# Engineering a nanobody against a bacterial monooxygenase

The target is a bacterial antibiotic biosynthesis monooxygenase. The site considered here combines a strand, the loop leading into it and nearby helical surfaces. All structures and effects on binding come from computational prediction, and none has been measured.

Target sequence: MLGREEEGILMFVVVAKIKAKAGKGDELAEVFKRLVDYVTENEADTLTYICSRSSKNPDEFVFFERYVNEKAFQDHTSSQQFIEMAAAMQGMVEGPVEMDTYQEIAGKF

Starting nanobody: EVQLVESGGGVVQPGGSLRLSCVASRITDGLLGVAWYRQTPGNQRDWLATIFLNGFALYADSVKGRFTVSRDNAKNTVYLQMNSLRPEDTALYYCRDGNEKYWGQGTLVTVSS

Backbone model:
């Protein structure tokens, strides 16, 4: 928090949206919880990793992710646990993962 | 502004195979997976498969087991290998980068007996 702002480092942000097939939302949520647990325990350079479920549609999910830089994001997507999560999603999703990237400009942490 | 070009379509008999190509003028460093879609007249574009920068792929149930997506990052190219083709696979096929806001012209696949 204080040290990172003093260094002038701007975090790399990813927002990813995933829609489960009808009726697969609960199963997919369990997959995502396991991934979040792994990231929490193992990825020091993934600063924020939040999976949220839409209040309007229980089959829709969004990830809000903050990385120290883009390489940290690439390392995350190359990890064995990310690959296992992606494999577990097979058959549960209703389309592509929609993803957007952002440069952080401000935040309360 | 158009950054992906589809090719490789053609006419093939049922049971046949085709390989489509999607050539990019640039590849972003982020995970902006390349997705394949197809469209039949009067219908929305249907998602078929996505391949991520690391090479892992997801497939729609309709094509899982018959279609394989792959990528060659050195050539900025993504491929869709289509096997065991059926008449219902006849469509205009498109690829998109996750950050792409425009559709290309697509490549036509016709499967006919």
């Amino acid at each position: 928090m204080l040290g990172r702002e003093e260094e002038g480092i701007l975090m790399f942000v990813v927002v990813a949206k995933i829609k489960a097939k009808a009726g697969k939302g609960d199963e997919l949520a369990e997959v995502f919880k396991r991934l979040v647990d792994y990231v929490t325990e193992n990825e020091a350079d993934t600063l924020t990793y939040i999976c949220s479920r839409s209040s309007k549609n229980p089959d829709e999910f969004v990830f809000f992710e903050r990385y120290v830089n883009e390489k940290a994001f690439q390392d995350h997507t190359s990890s064995q646990q990310f690959i296992e999560m992606a494999a577990a999603m097979q058959g549960m999703v209703e389309g592509p993962v929609e993803m957007d990237t952002y440069q952080e400009i401000a935040g309360k942490f | 502004e158009v950054q992906l070009v589809e090719s490789g379509g053609g006419v093939v008999q049922p049971g046949g195979s085709l390989r489509l190509s999607c050539v990019a003028s640039r590849i972003t460093d982020g995970l902006l997976g390349v997705a394949w879609y197809r469209q039949t007249p009067g219908n929305q574009r249907d998602w078929l498969a996505t391949i991520f920068l690391n090479g892992f792929a997801l497939y729609a149930d309709s094509v899982k087991g018959r279609f394989t997506v792959s990528r060659d990052n050195a050539k900025n190219t993504v491929y869709l290998q289509m096997n065991s083709l059926r008449p219902e696979d006849t469509a205009l096929y498109y690829c998109r980068d996750g950050n792409e806001k425009y559709w290309g012209q697509g490549t036509l696949v016709t499967v006919s007996s």

Residues are numbered sequentially along each chain, without an antibody numbering scheme. The target's strand runs from Val97 to Thr101, after a loop containing Gln90 and Pro96, while its helices present Glu70, Thr77, Phe82, Ala86 and Met89.

The starting nanobody engages mainly through CDR2, where Asn54 and Tyr59 form hydrogen bonds and Phe56 and Leu58 supply packing. In the framework, Trp47 rests on target Gly95 and Pro96, and Asp61 pairs with target Lys21. Each mutant is compared with the parent sequence, meaning the best design up to that point.

## The CDR loops across strand and helices

Gly30Arg/Phe52Tyr/Phe56Met/Gly98Ala is predicted to bind better and becomes the parent sequence. In CDR1, Arg30 forms a salt bridge with target Glu70, which glycine only grazes. In CDR2, Tyr52 turns a marginal contact into packing against target Val97 and Met99, with a hydrogen bond to the Val97 backbone. Met56 keeps the phenylalanine's contact with target Ala86 but gives up Ile83 and Ala87, while position 98 in CDR3 stays at the fringe. The new polar interactions plausibly drive the gain, although this mutant cannot separate the four effects.

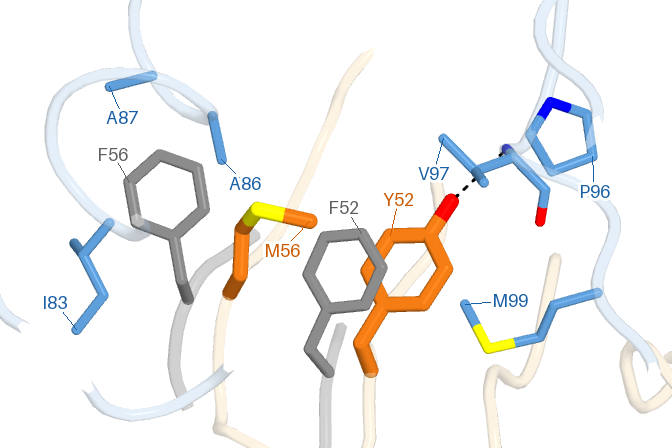
Phe52Tyr and Phe56Met near target Ala86, Val97 and Met99, with old side chains in gray, new ones in orange and target residues in blue. Here and below, any dashes link polar atoms that lie close in one sampled model; the description keeps to bonds found in a majority of the models.

Leu32Arg/Thr50Glu/Asn54Asp is far less likely to bind, by the model, and is discarded. No reliable complex emerges, so only the parent's contacts offer clues. There, Leu32 of CDR1 lies against target Met99 and Thr101, Thr50 of CDR2 rests on target Pro96, and Asn54 hydrogen-bonds to the backbone of target Thr77. Burying charges at the packing positions is probably costly, and aspartate lacks asparagine's side-chain hydrogen-bond donor.

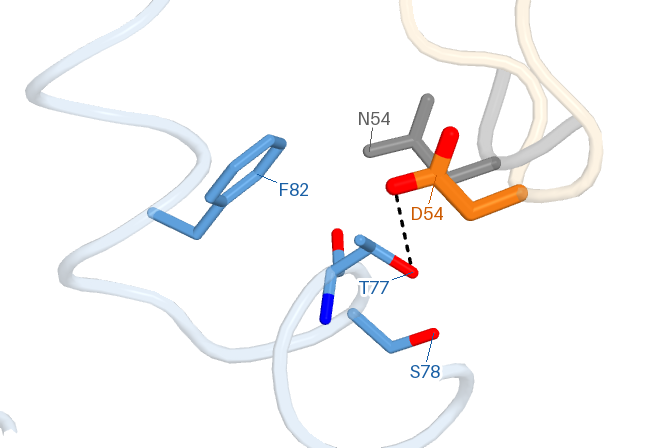
Asn54Asp beside target Thr77, Ser78 and Phe82.

With Arg30Tyr/Thr50Met/Leu58Val/Asn99Lys, predicted binding is much weaker, and the parent stands. Tyr30 cannot maintain the salt bridge to target Glu70, and the shorter Val58 only brushes target Gln90, where leucine packs. Met50 extends from target Pro96 to Val97, while the unchanged Tyr52 loses its hydrogen bond there, perhaps through crowding. In CDR3, Lys99 remains as peripheral as the asparagine. The losses apparently outweigh the added packing, including that of Ala98 on target Met99.

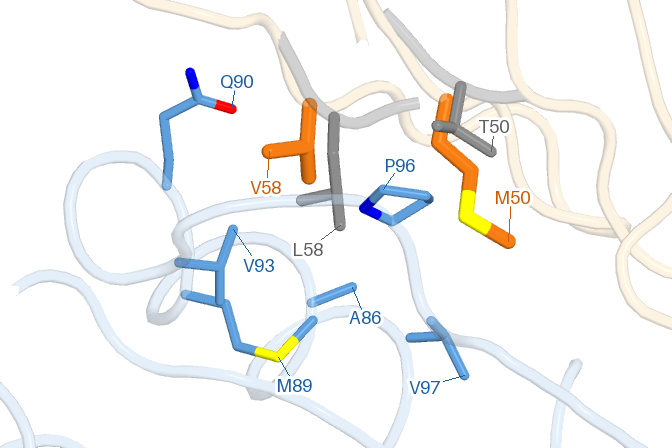
Leu58Val and Thr50Met with target Gln90, Val93, Pro96 and Val97.

Leu31Ile/Ala57Thr/Asn99Ser is expected to enhance affinity, and all three mutations are carried forward. The contacts do not explain why. Position 31 in CDR1 has no stable partner before or after, position 57 in CDR2 still skims target Gln90, and position 99 still skims target Met99 and Asp100.

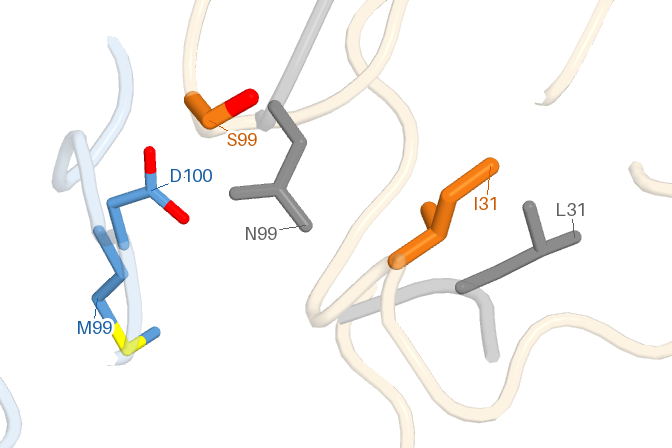
Asn99Ser and Leu31Ile, shown with target Met99 and Asp100.

## The end of CDR2 and the CDR3 edge

Tyr59Phe leaves predicted binding about the same, so tyrosine stays. This residue hydrogen-bonds to target Gln90 through its own backbone, and phenylalanine does likewise, which suggests that the hydroxyl is dispensable. A new contact between binder Met56 and target Phe82 brings no evident benefit.

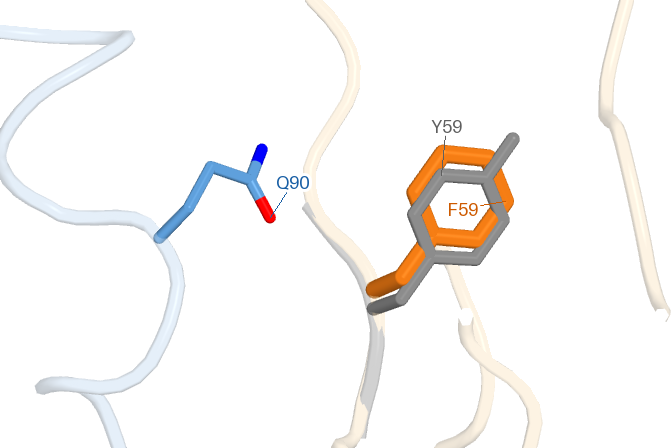
Tyr59Phe next to target Gln90.

Ser99Trp underperforms in silico and is dropped. Tryptophan packs against target Met99, whereas serine only lightly meets Met99 and Asp100, so the contacts alone do not account for the decline. A bulky ring may be awkward to accommodate beside the strand.

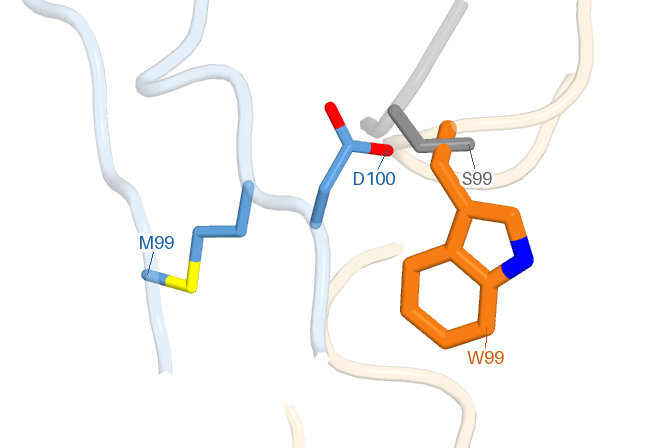
Ser99Trp alongside target Met99 and Asp100.

Leu58Met is expected to reduce affinity, and leucine is retained. Both side chains lie against target Met89 and Gln90, but in the mutant, framework Trp47 loses its packing with target Glu94. Branched leucine may seat this region better than flexible methionine. Even a conservative exchange can alter a neighbor's contacts.

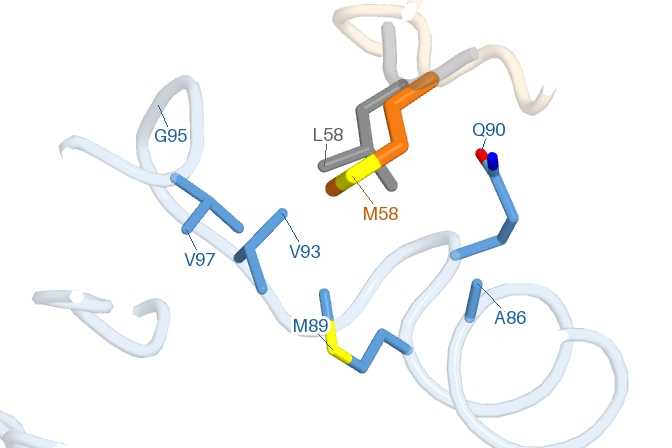
Leu58Met among target Met89, Gln90, Val93 and Val97.

The combination Ala35Thr/Leu58Met/Tyr59Leu/Ala98Asn is predicted to bind worse and is set aside. In CDR1, Thr35 loses alanine's close fit against target Pro96. Leu59 loses the backbone hydrogen bond to target Gln90, Met58 adds a contact with target Val93, and Asn98 remains marginal to the strand. Because Leu58Met is unfavorable alone, the cost of the other mutations is uncertain.

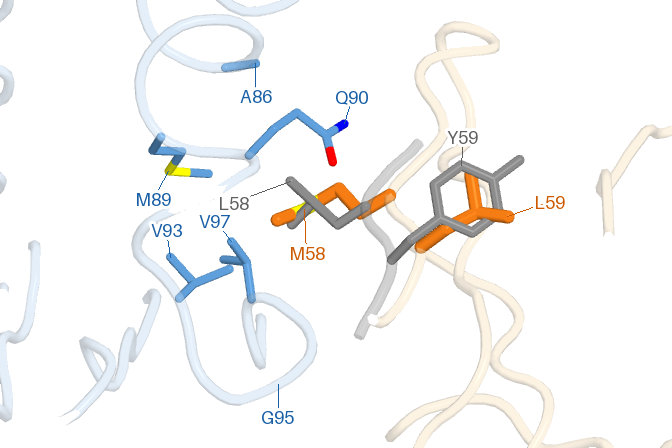
Leu58Met and Tyr59Leu near target Met89, Gln90 and Val93.

Lys101Tyr performs much like the parent in silico and is not adopted. The CDR3 lysine forms a salt bridge with target Asp100, whereas tyrosine finds no lasting partner. The bridge may be worth little, as is common for charge pairs exposed to water, or new packing between binder Asn54 and target Thr77 may offset its loss.

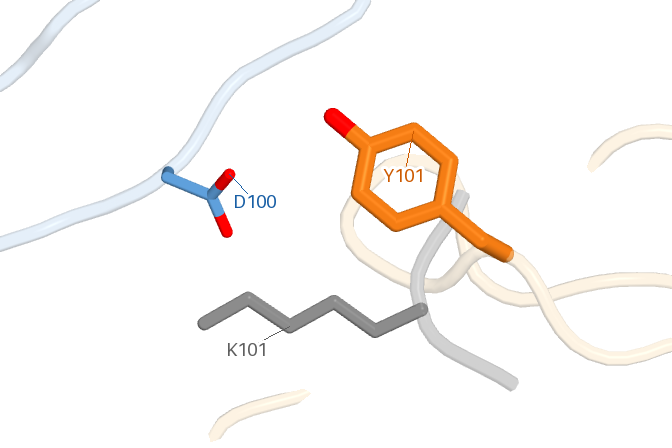
Lys101Tyr with target Asp100.

## The packing surface of CDR1 and CDR2

Thr50Ile/Tyr52Arg/Met56Tyr is expected to reduce affinity sharply, leaving the parent unchanged. The mutant cannot be placed on the target with confidence. In the parent, Tyr52 covers target Val97 and Met99 and bonds to the strand backbone, a role that charged, flexible arginine probably fills poorly. Isoleucine and tyrosine also add bulk where Thr50 meets target Pro96 and Met56 meets target Ala86.

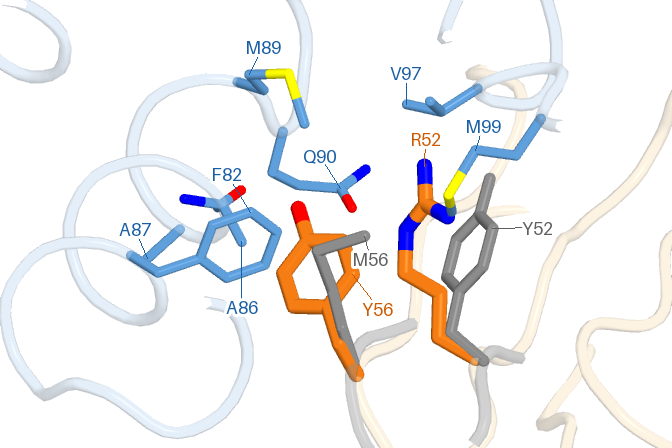
Tyr52Arg and Met56Tyr laid onto the parent's pose, with target Phe82, Ala86, Val97 and Met99.

Leu32Trp/Ala35Leu/Tyr52Thr/Ala98Lys is predicted to bind far worse and is rejected. Again, no dependable binding geometry results. Larger residues may overfill the places where Leu32 meets target Met99 and Thr101 and where Ala35 meets target Pro96. Threonine is probably too short to reproduce the hydrogen bond of Tyr52, and Lys98 puts a long, charged chain beside the strand. No single cause can be assigned.

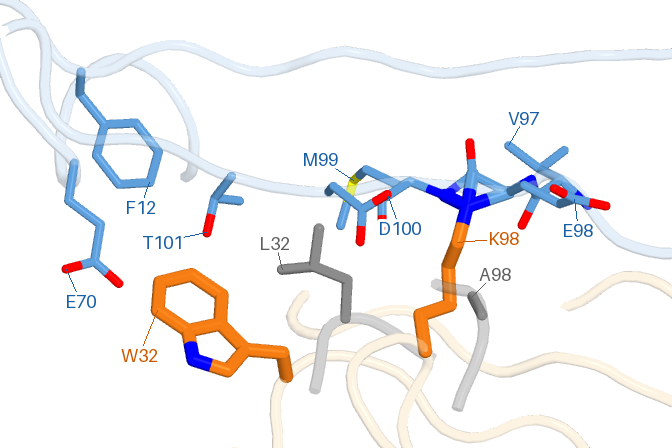
Leu32Trp and Ala98Lys with target Phe12, Glu70 and the strand from Val97 to Thr101.

## The helical and acidic flanks

Predicted affinity is essentially unchanged by Asn54Thr, and the parent keeps asparagine. Threonine replaces the hydrogen bond to the backbone of target Thr77 with packing on the same residue, and binder Met56 gains contact with target Phe82. That hydrogen bond therefore seems replaceable.

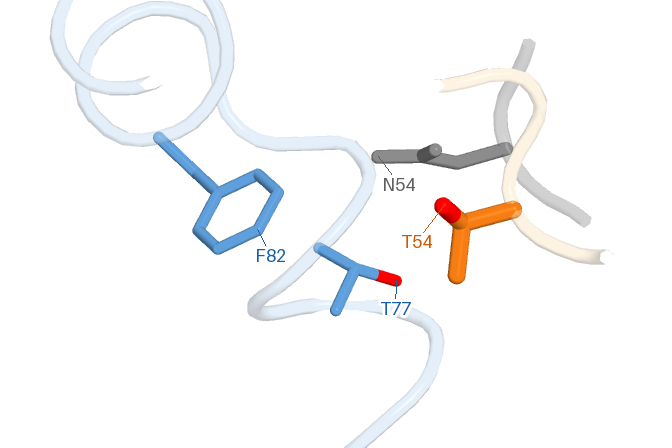
Asn54Thr beside target Thr77 and Phe82.

Glu100Gly is predicted to bind far better and enters the parent sequence. The CDR3 glutamate presses against target Glu98, bringing two negative charges together. Glycine makes no persistent contact itself, but binder Arg96 now forms a salt bridge with that same target glutamate. Binder Asn54 and Met56 also gain packing on target Thr77 and Phe82, respectively. The likely explanation is that attraction replaces repulsion, perhaps helped by glycine's backbone freedom. Removing a side chain can thus let other residues engage.

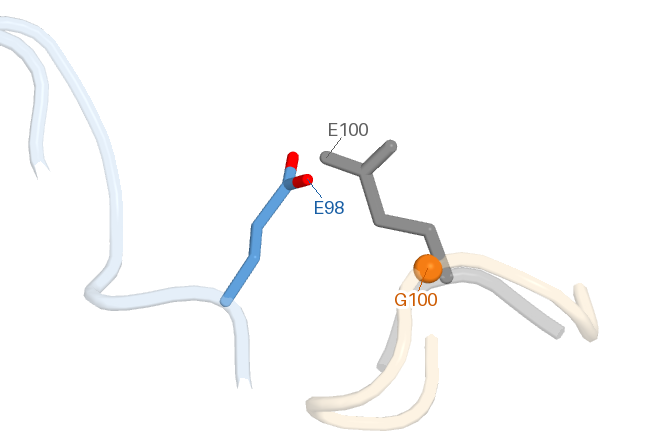
Glu100Gly opposite target Glu98.

Leu53Phe makes no appreciable difference to predicted binding and is not kept. The CDR2 leucine has no consistent target contact, while phenylalanine reaches target Phe73 and Thr77. Extra packing on this flank appears to add little.

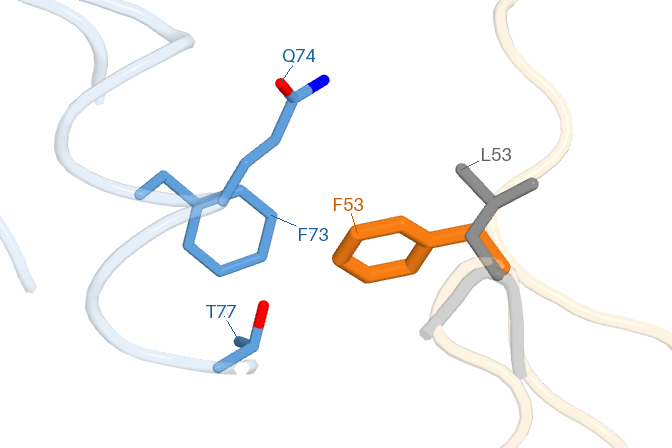
Leu53Phe near target Phe73, Gln74 and Thr77.

## Hydrogen bonds along the strand and loop

With the reversion Tyr52Phe, predicted binding is weaker, so tyrosine remains. The ring still lies on target Val97 and Met99, but without the hydroxyl it cannot bond to the Val97 backbone. Binder Trp47 also loses target Val93, and Thr50 loses target Pro96. This mutant isolates one of the first mutations and suggests that the hydroxyl helps position the surrounding interface.

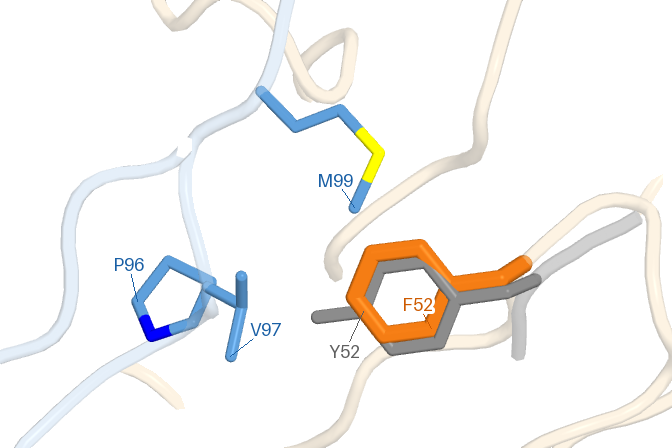
Tyr52Phe with target Pro96, Val97 and Met99.

Tyr52Phe/Leu58Phe/Tyr59Gly greatly underperforms the parent in silico and is discarded. Phe52 again lacks the strand hydrogen bond, and Gly59 loses the bond to target Gln90, possibly because glycine loosens the backbone. Phe58 reaches target Val97 as well as Met89, yet binder Ala35 and Tyr37 lose their packing on target Pro96, and Trp47 loses target Val93. The decline exceeds that of Tyr52Phe alone, implicating one or both added mutations.

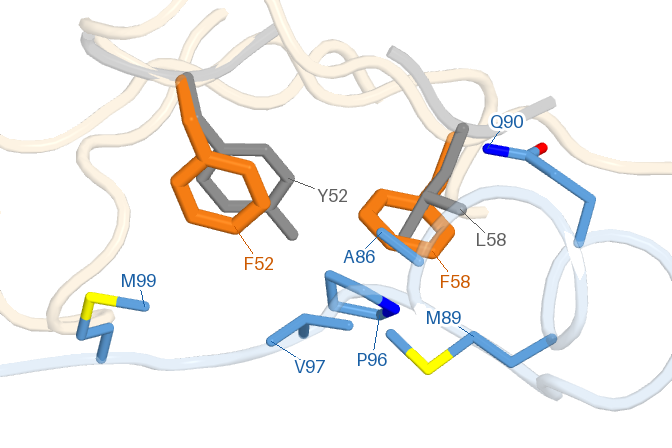
Leu58Phe and Tyr52Phe among target Met89, Pro96, Val97 and Met99.

By the model, Tyr52Phe/Thr57Ala/Ala98Gly is much less likely to bind, and none of these reversions is adopted. Phe52 loses both its hydrogen bond and its packing on target Met99. In the current parent, the Thr57 backbone bonds to target Gln90, which Ala57 scarcely reaches. Gly98 preserves alanine's backbone bond to target Met99. Elsewhere, binder Leu32 loses target Asp100, while Lys64 gains target Gln90. Thr57, Ala98 or both may help hold their loops in shape.

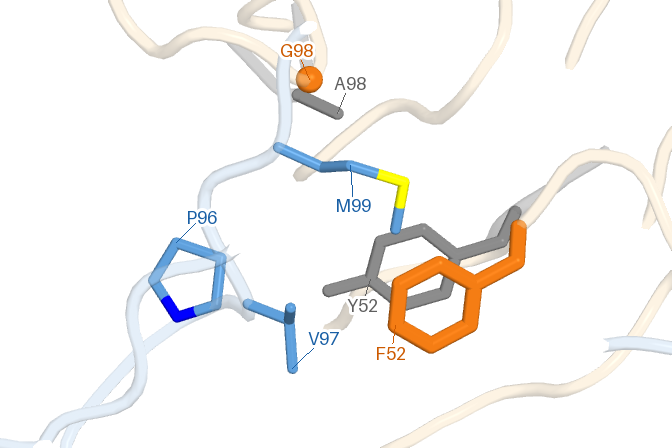
Tyr52Phe and Ala98Gly beside target Pro96, Val97 and Met99.

Arg30His/Tyr59Asn/Ser99Val is expected to reduce affinity greatly, so the parent is retained. Histidine, shorter and mostly neutral, loses the salt bridge to target Glu70, whereas Asn59 keeps the backbone bond to target Gln90. The parent's Ser99 pairs backbone to backbone with target Met99 and lies against Asp100, but valine only packs on Met99. Binder Leu32 and Ala35 lose contacts too, suggesting that CDR1 and CDR3 both sit less snugly.

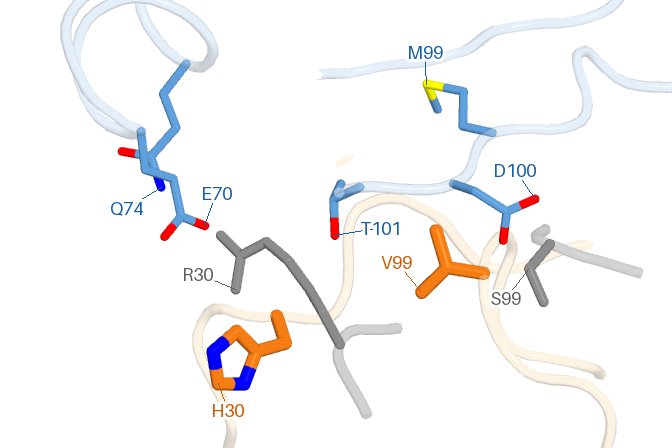
Ser99Val and Arg30His with target Glu70, Met99, Asp100 and Thr101.

## The complete interface

The best design carries Gly30Arg/Leu31Ile/Phe52Tyr/Phe56Met/Ala57Thr/Gly98Ala/Asn99Ser/Glu100Gly. It is predicted to bind far better than the starting nanobody, and its interface is modelled with confidence.

Final nanobody: EVQLVESGGGVVQPGGSLRLSCVASRITDRILGVAWYRQTPGNQRDWLATIYLNGMTLYADSVKGRFTVSRDNAKNTVYLQMNSLRPEDTALYYCRDASGKYWGQGTLVTVSS

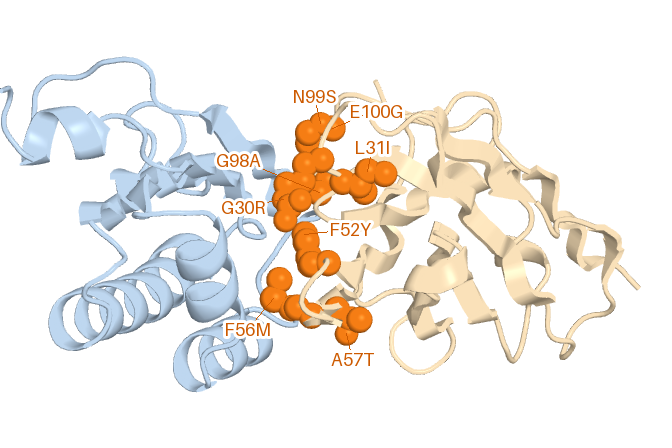
The whole final complex, with the target in pale blue, the binder in pale orange and side chains that differ from the start as orange spheres.

The predictions favor a binder that hydrogen-bonds to the target's strand, through the Tyr52 hydroxyl to target Val97 and through the backbones of small residues at 98 and 99 to target Met99. They also favor charges that complement the acidic surface: Arg30 against target Glu70, Arg96 against target Glu98, and glycine in place of glutamate at binder position 100. Single mutants give the clearest support to Tyr52, Leu58, Ser99 and Gly100.

Around these bonds, the preferred binder surrounds target Pro96 with compact Ala35 and Thr50 and aromatic Tyr37 and Trp47. It places hydrophobic Leu32 on the strand and Met56 and Leu58 on the helical surface, and holds target Gln90 through the backbones of residues 57 and 59. Binder positions 53, 54 and 101 tolerate the single substitutions tried, and 59 accepts phenylalanine.

The predictions disfavor a negative charge beside target Glu98, loss of the Tyr52 hydroxyl, methionine at 58 and tryptophan at 99. Bulky or charged replacements at binder positions 32, 35 and 50 also look unfavorable, although that evidence comes only from combined mutations.